Designing a minibinder for a flavodoxin-like protein

The target is a flavodoxin-like domain-containing protein from Geodermatophilaceae, or possibly one domain of it.

Target sequence: MSRPRVLVTYASRHGSTRELAEALARELVESPTGRRADLFAAALPAESHPDPAAWDAVVLGSAVYAGRWLPPARDLATRCAGTLRRRPVWLFSSGPIGDPPYPPDEPEDAASLTALLAPRGHRVLPGRLDRSLLGFAERAVVTAMRAPVGDFRDWDGLREWAGEIATALAETPVTAPPGPSSGS

Starting binder, 70 residues: SKKEKIKKIAKRMFEIVEEFMPNEDDEDEEELAELLIKFIRKNGVDDKDRKKVFERLLLYVEEAEEEEEQ

The site centers on a largely nonpolar target helix, F136 to M145, with nearby target loops carrying R13, Y65 and A66. All structures and outcomes here are computed predictions, not laboratory measurements. Each design changes the best binder so far, called the template, and is compared with it.

1. What happens with F to R at position 54 and E to A at position 62? Binder F54 rests on target V141, A144 and M145, while binder E62 salt-bridges target R13, hydrogen-bonds target Y65 and sits near target E138. Result: The design ranks about the same, so the template stays. R54 lies against target M145 and A147, and A62 only grazes target R13. Opposing effects could be cancelling.

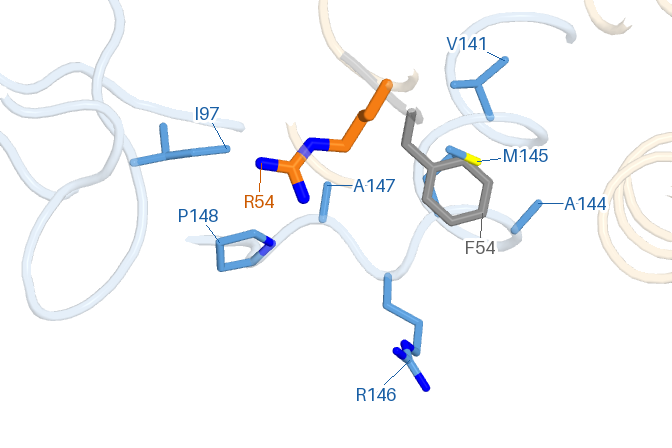
F to R at position 54 near target V141, M145 and A147, with the old side chain gray, the new one orange and target residues blue. Only one of the repeated predictions is pictured each time, with dashes for its possible hydrogen bonds; only those that persist from model to model count as bonds in the text.

2. What about E to L at position 62, replacing that same acid beside target R13, Y65 and E138? Result: This design is predicted to bind far more tightly and becomes the template. L62 touches all three, binder E65 and E69 now pair with target R13, and binder K3 pairs with target E108. Leucine probably preserves packing while removing repulsion from target E138.

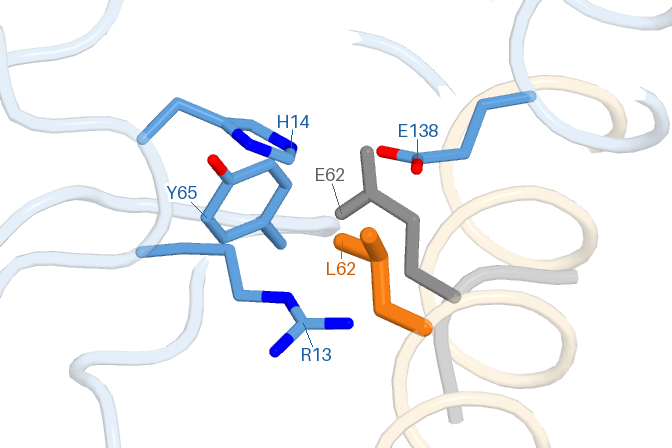
E to L at position 62, with target R13, Y65 and E138.

3. How do K to M at position 51 and F to Y at position 54 fare? Binder K51 touches target Y102, and binder F54 covers target V141, A144 and M145. Result: The pair ranks higher and is carried forward. M51 spans target Y102 and M145, while Y54 keeps target A144 and M145. Added nonpolar contact may explain the gain, though neither change is tested alone.

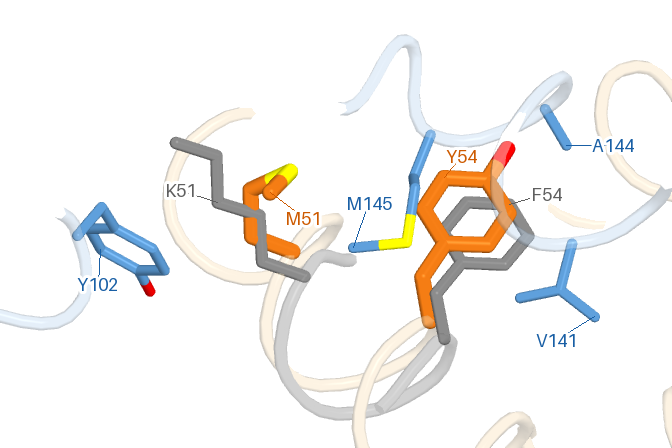
K to M at position 51 and F to Y at position 54, with target Y102, A144 and M145.

4. What follows from E to A at position 24 and E to R at position 65? Binder E24 skims target F136, and binder E65 pairs with target R13 beside target E138. Result: Predicted binding is weaker, and both are dropped. A24 settles against target F136. R65 pairs with target E138 but brings positive charge near target R13, a possible cost.

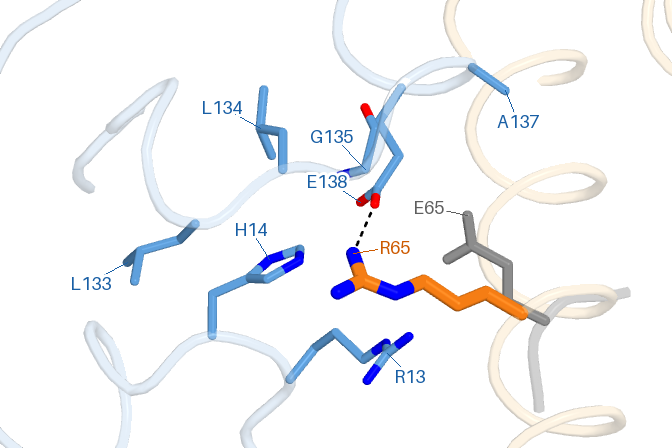
E to R at position 65, with target R13 and E138.

5. What about D to K at position 28, I to L at position 37 and L to F at position 57? The old residues touch target F136, A144 and V141, respectively. Result: The design ranks far lower and is discarded. K28 and F57 keep their partners, but L37 nearly leaves target A144, and binder A33 and Y54 lose it. The bulkier F57 may disturb the fit, though any of the three could contribute.

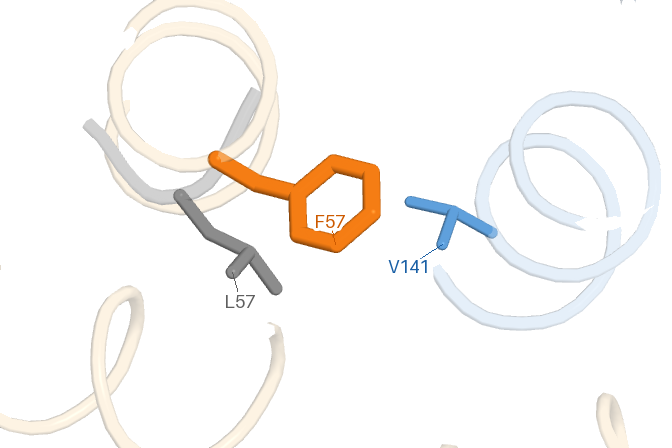
L to F at position 57, with target V141.

6. How do D to Y at position 25, E to Y at position 55 and R to L at position 56 fare? Binder D25 brushes target F136, while binder E55 and, faintly, R56 touch target A66. Result: Together they are predicted to be very harmful, so the template stands. Y55 hydrogen-bonds the backbone of target Y102, but Y25 and L56 make no lasting contact. The lost salt bridge between binder K3 and target E108 may be part of the cost.

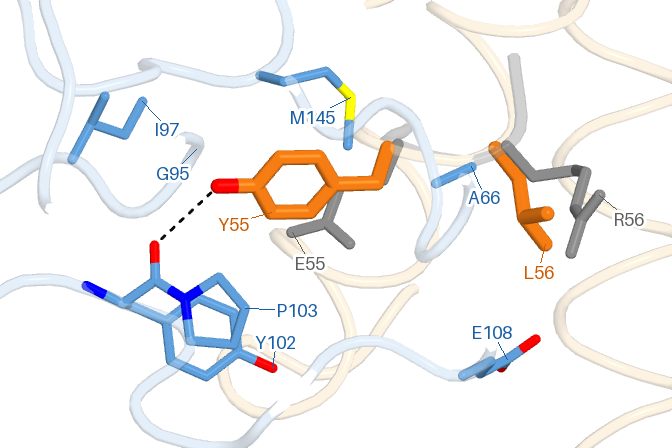
E to Y at position 55 and R to L at position 56, with target A66, Y102 and P103.

7. What does V to Y at position 61 do? The valine sits against target A137 and E138. Result: The design is predicted to bind far more weakly and is set aside. Y61 hardly reaches target A137 and V141, and binder L62 and E65 lose their packing against target E138. The ring is probably too large for this spot.

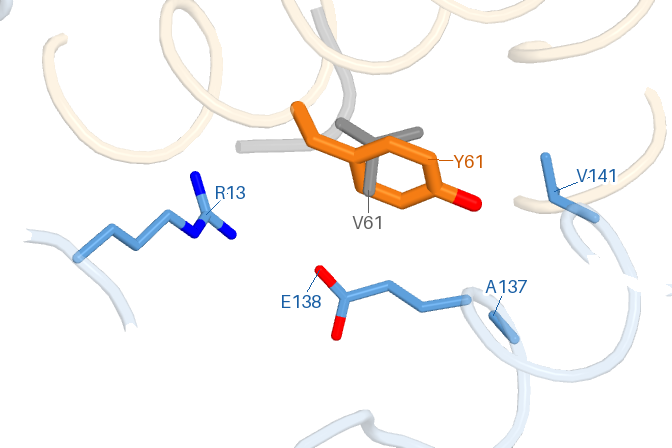
V to Y at position 61, with target A137, E138 and V141.

8. What does L to M at position 58 do? The leucine contacts target Y65, E138 and V141. Result: The change is predicted to be helpful and joins the template. M58 keeps the same neighbors, and binder L59 gains contact with target Y65. Flexible, unbranched methionine may fit this space more comfortably.

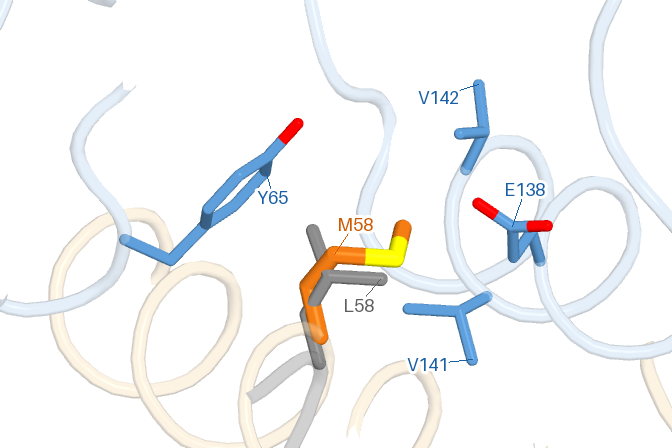
L to M at position 58, with target Y65, E138 and V141.

9. What happens with E to R at position 29 and E to K at position 65? Binder E29 salt-bridges target R131 and R139, and binder E65 does so with target R13. Result: The pair ranks far lower and is not kept. R29 loses both bridges and faces the like charge of target R131, while K65 switches to target E138. Reversing the charge at position 29 is a plausible cause.

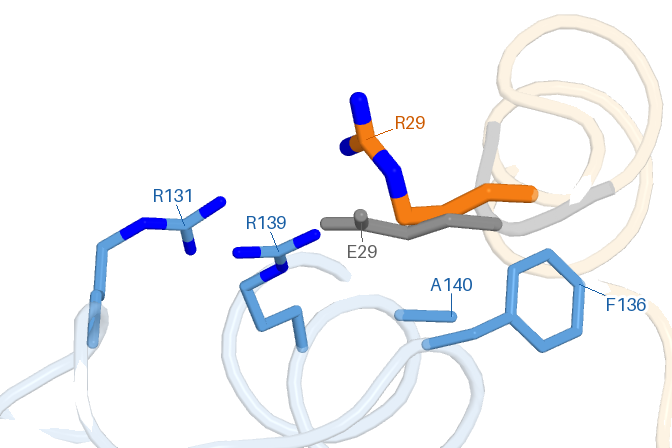
E to R at position 29, with target R131 and R139.

10. What about M to V at position 21, K to D at position 52 and E to D at position 55? Binder M21 grazes target F136 and A137, binder K52 grazes target Y102, and binder E55 hydrogen-bonds the backbone of target A66. Result: Predicted binding is tighter, and all three enter the template. V21 has no stable contact, D52 hydrogen-bonds target Y102, and D55 keeps the backbone bond while also reaching that tyrosine. Binder M51 adds a backbone hydrogen bond there too, so a fuller grip on this loop may be the shared benefit.

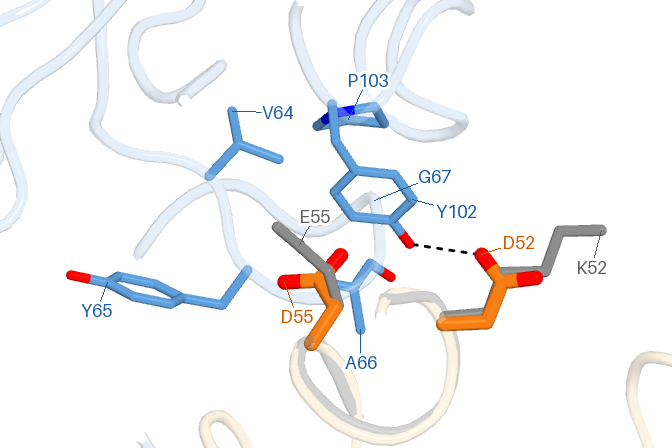
K to D at position 52 and E to D at position 55, with target A66 and Y102.

11. How do E to D at position 29 and E to Q at position 66 fare? Binder E29 pairs with target R131 and R139, while binder E66 just reaches target R13. Result: They are predicted to be harmless, with no gain, and the template stays. D29 holds both salt bridges, and Q66 makes no consistent contact. Either acid seems to serve at position 29.

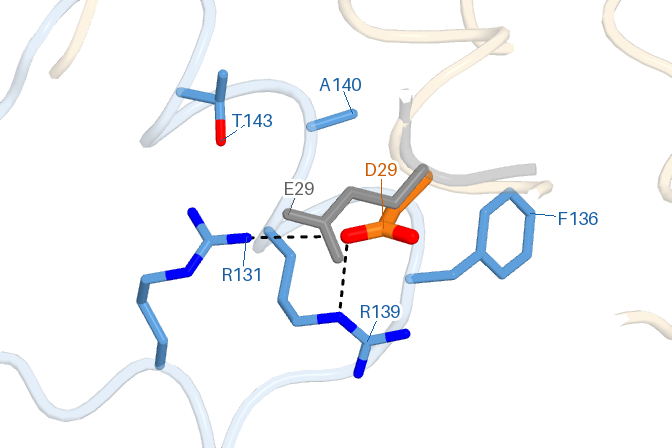
E to D at position 29, with target R131 and R139.

12. What follows from E to V at position 29, L to F at position 59 and L to D at position 62? Binder E29 bridges target R131 and R139, binder L59 touches target Y65 and A66, and binder L62 meets target R13, Y65 and E138. Result: The design ranks lower and is dropped. V29 forfeits both bridges, F59 keeps its neighbors, and D62 pairs with target R13 but puts an acid back beside target E138. Both charge changes could be costly.

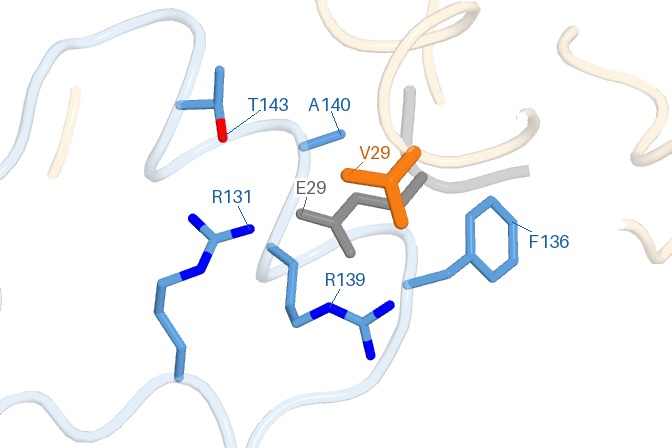
E to V at position 29, with target R131, F136 and R139.

13. What does I to N at position 37 do? The isoleucine leans on target A144. Result: The ranking hardly moves, so the template is unchanged. N37 hydrogen-bonds the backbone of target A144, and other hydrogen bonds appear, but packing lost elsewhere may offset them.

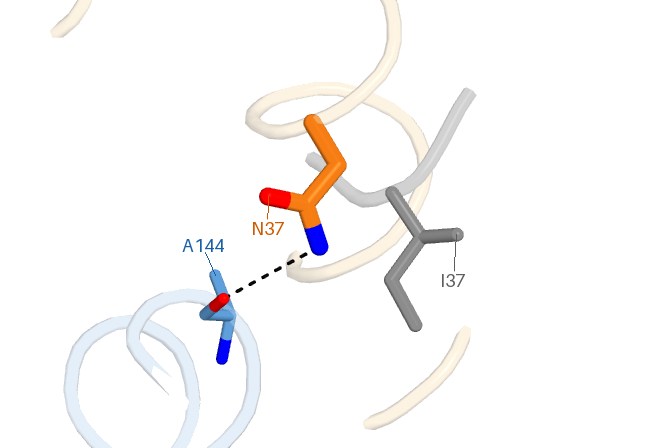
I to N at position 37, with target A144.

14. What about P to V at position 22? This loop proline rests on target F136. Result: Predicted binding is similar, and the template keeps proline. V22 has no regular target partner, while binder E27 replaces D28 against target F136. This edge of the interface appears adaptable.

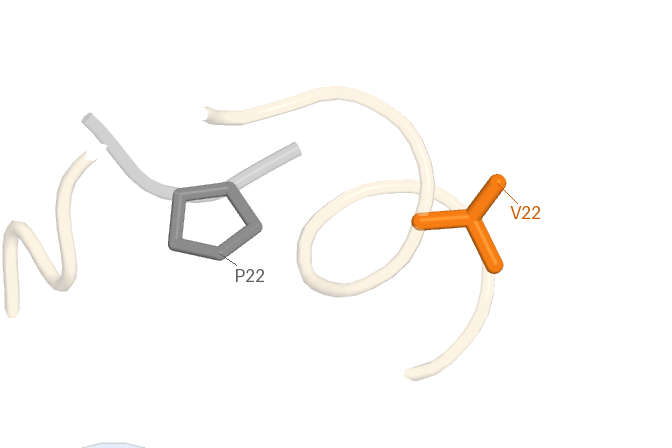
P to V at position 22, with the old binder laid onto the new pose and no target residue near enough to draw.

15. How does E to L at position 66 fare? The glutamate only brushes target R13. Result: The change is predicted to be harmless but is not adopted. L66 makes equally marginal contact, which probably explains why its chemistry matters little.

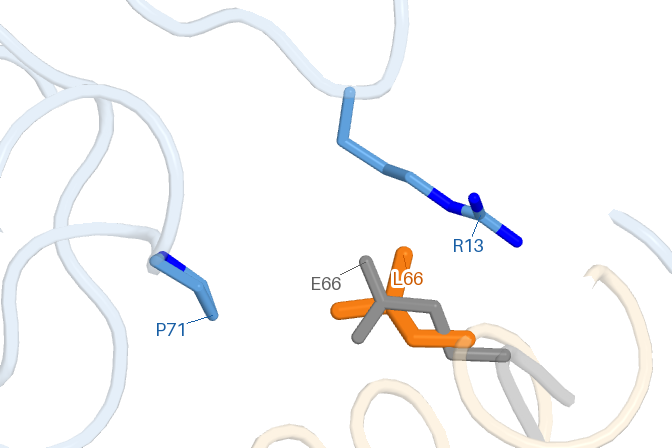
E to L at position 66, with target R13 and P71.

16. What does E to K at position 65 do alone? The glutamate pairs with target R13 while lying near target E138. Result: The design ranks about level, and the template stays. K65 pairs with target E138, apparently trading one salt bridge for another. This points to position 29 as the main problem in design 9, although the template has since changed.

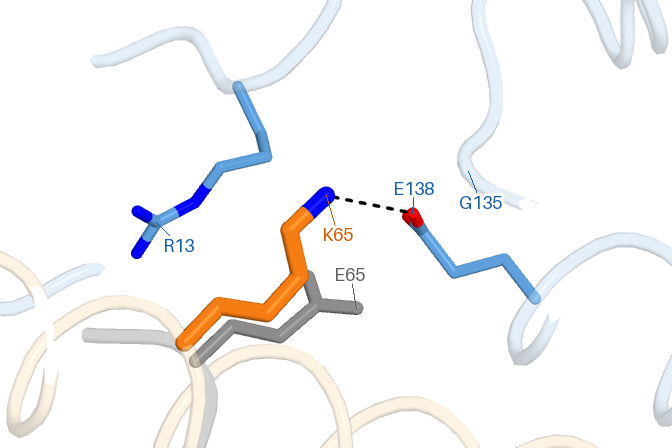
E to K at position 65, with target R13 and E138.

The best binder is design 10, which also carries the changes from designs 2, 3 and 8. It ranks far higher than the start, and its interface is predicted with confidence.

Final sequence: SKKEKIKKIAKRMFEIVEEFVPNEDDEDEEELAELLIKFIRKNGVDDKDRMDVYDRLMLYVLEAEEEEEQ

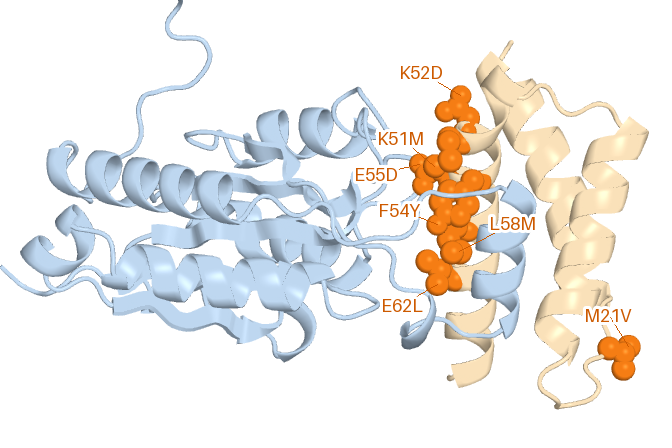
The final complex, with the target pale blue, the binder pale orange and side chains that differ from the start as orange spheres.

The predictions favor a nonpolar face against the target helix, supplied by binder L32, A33, L36, Y54 and L57, with M51 and Y54 favored as a pair. Beside target Y65 and E138, they prefer methionine at binder position 58 and, especially, leucine in place of an acid at 62.

Around that face, they favor an acid at binder position 29 for target R131 and R139. Binder D52 and D55, introduced together with V21, suit the target loops bearing A66 and Y102. Binder positions 22, 37, 65 and 66 each tolerate a lone substitution without gaining from it.

The predictions argue against tyrosine at binder position 61 and, less directly, against losing the negative charge at 29. Aromatic rings at 55 and 57 also deserve caution, though each is tested only alongside other changes.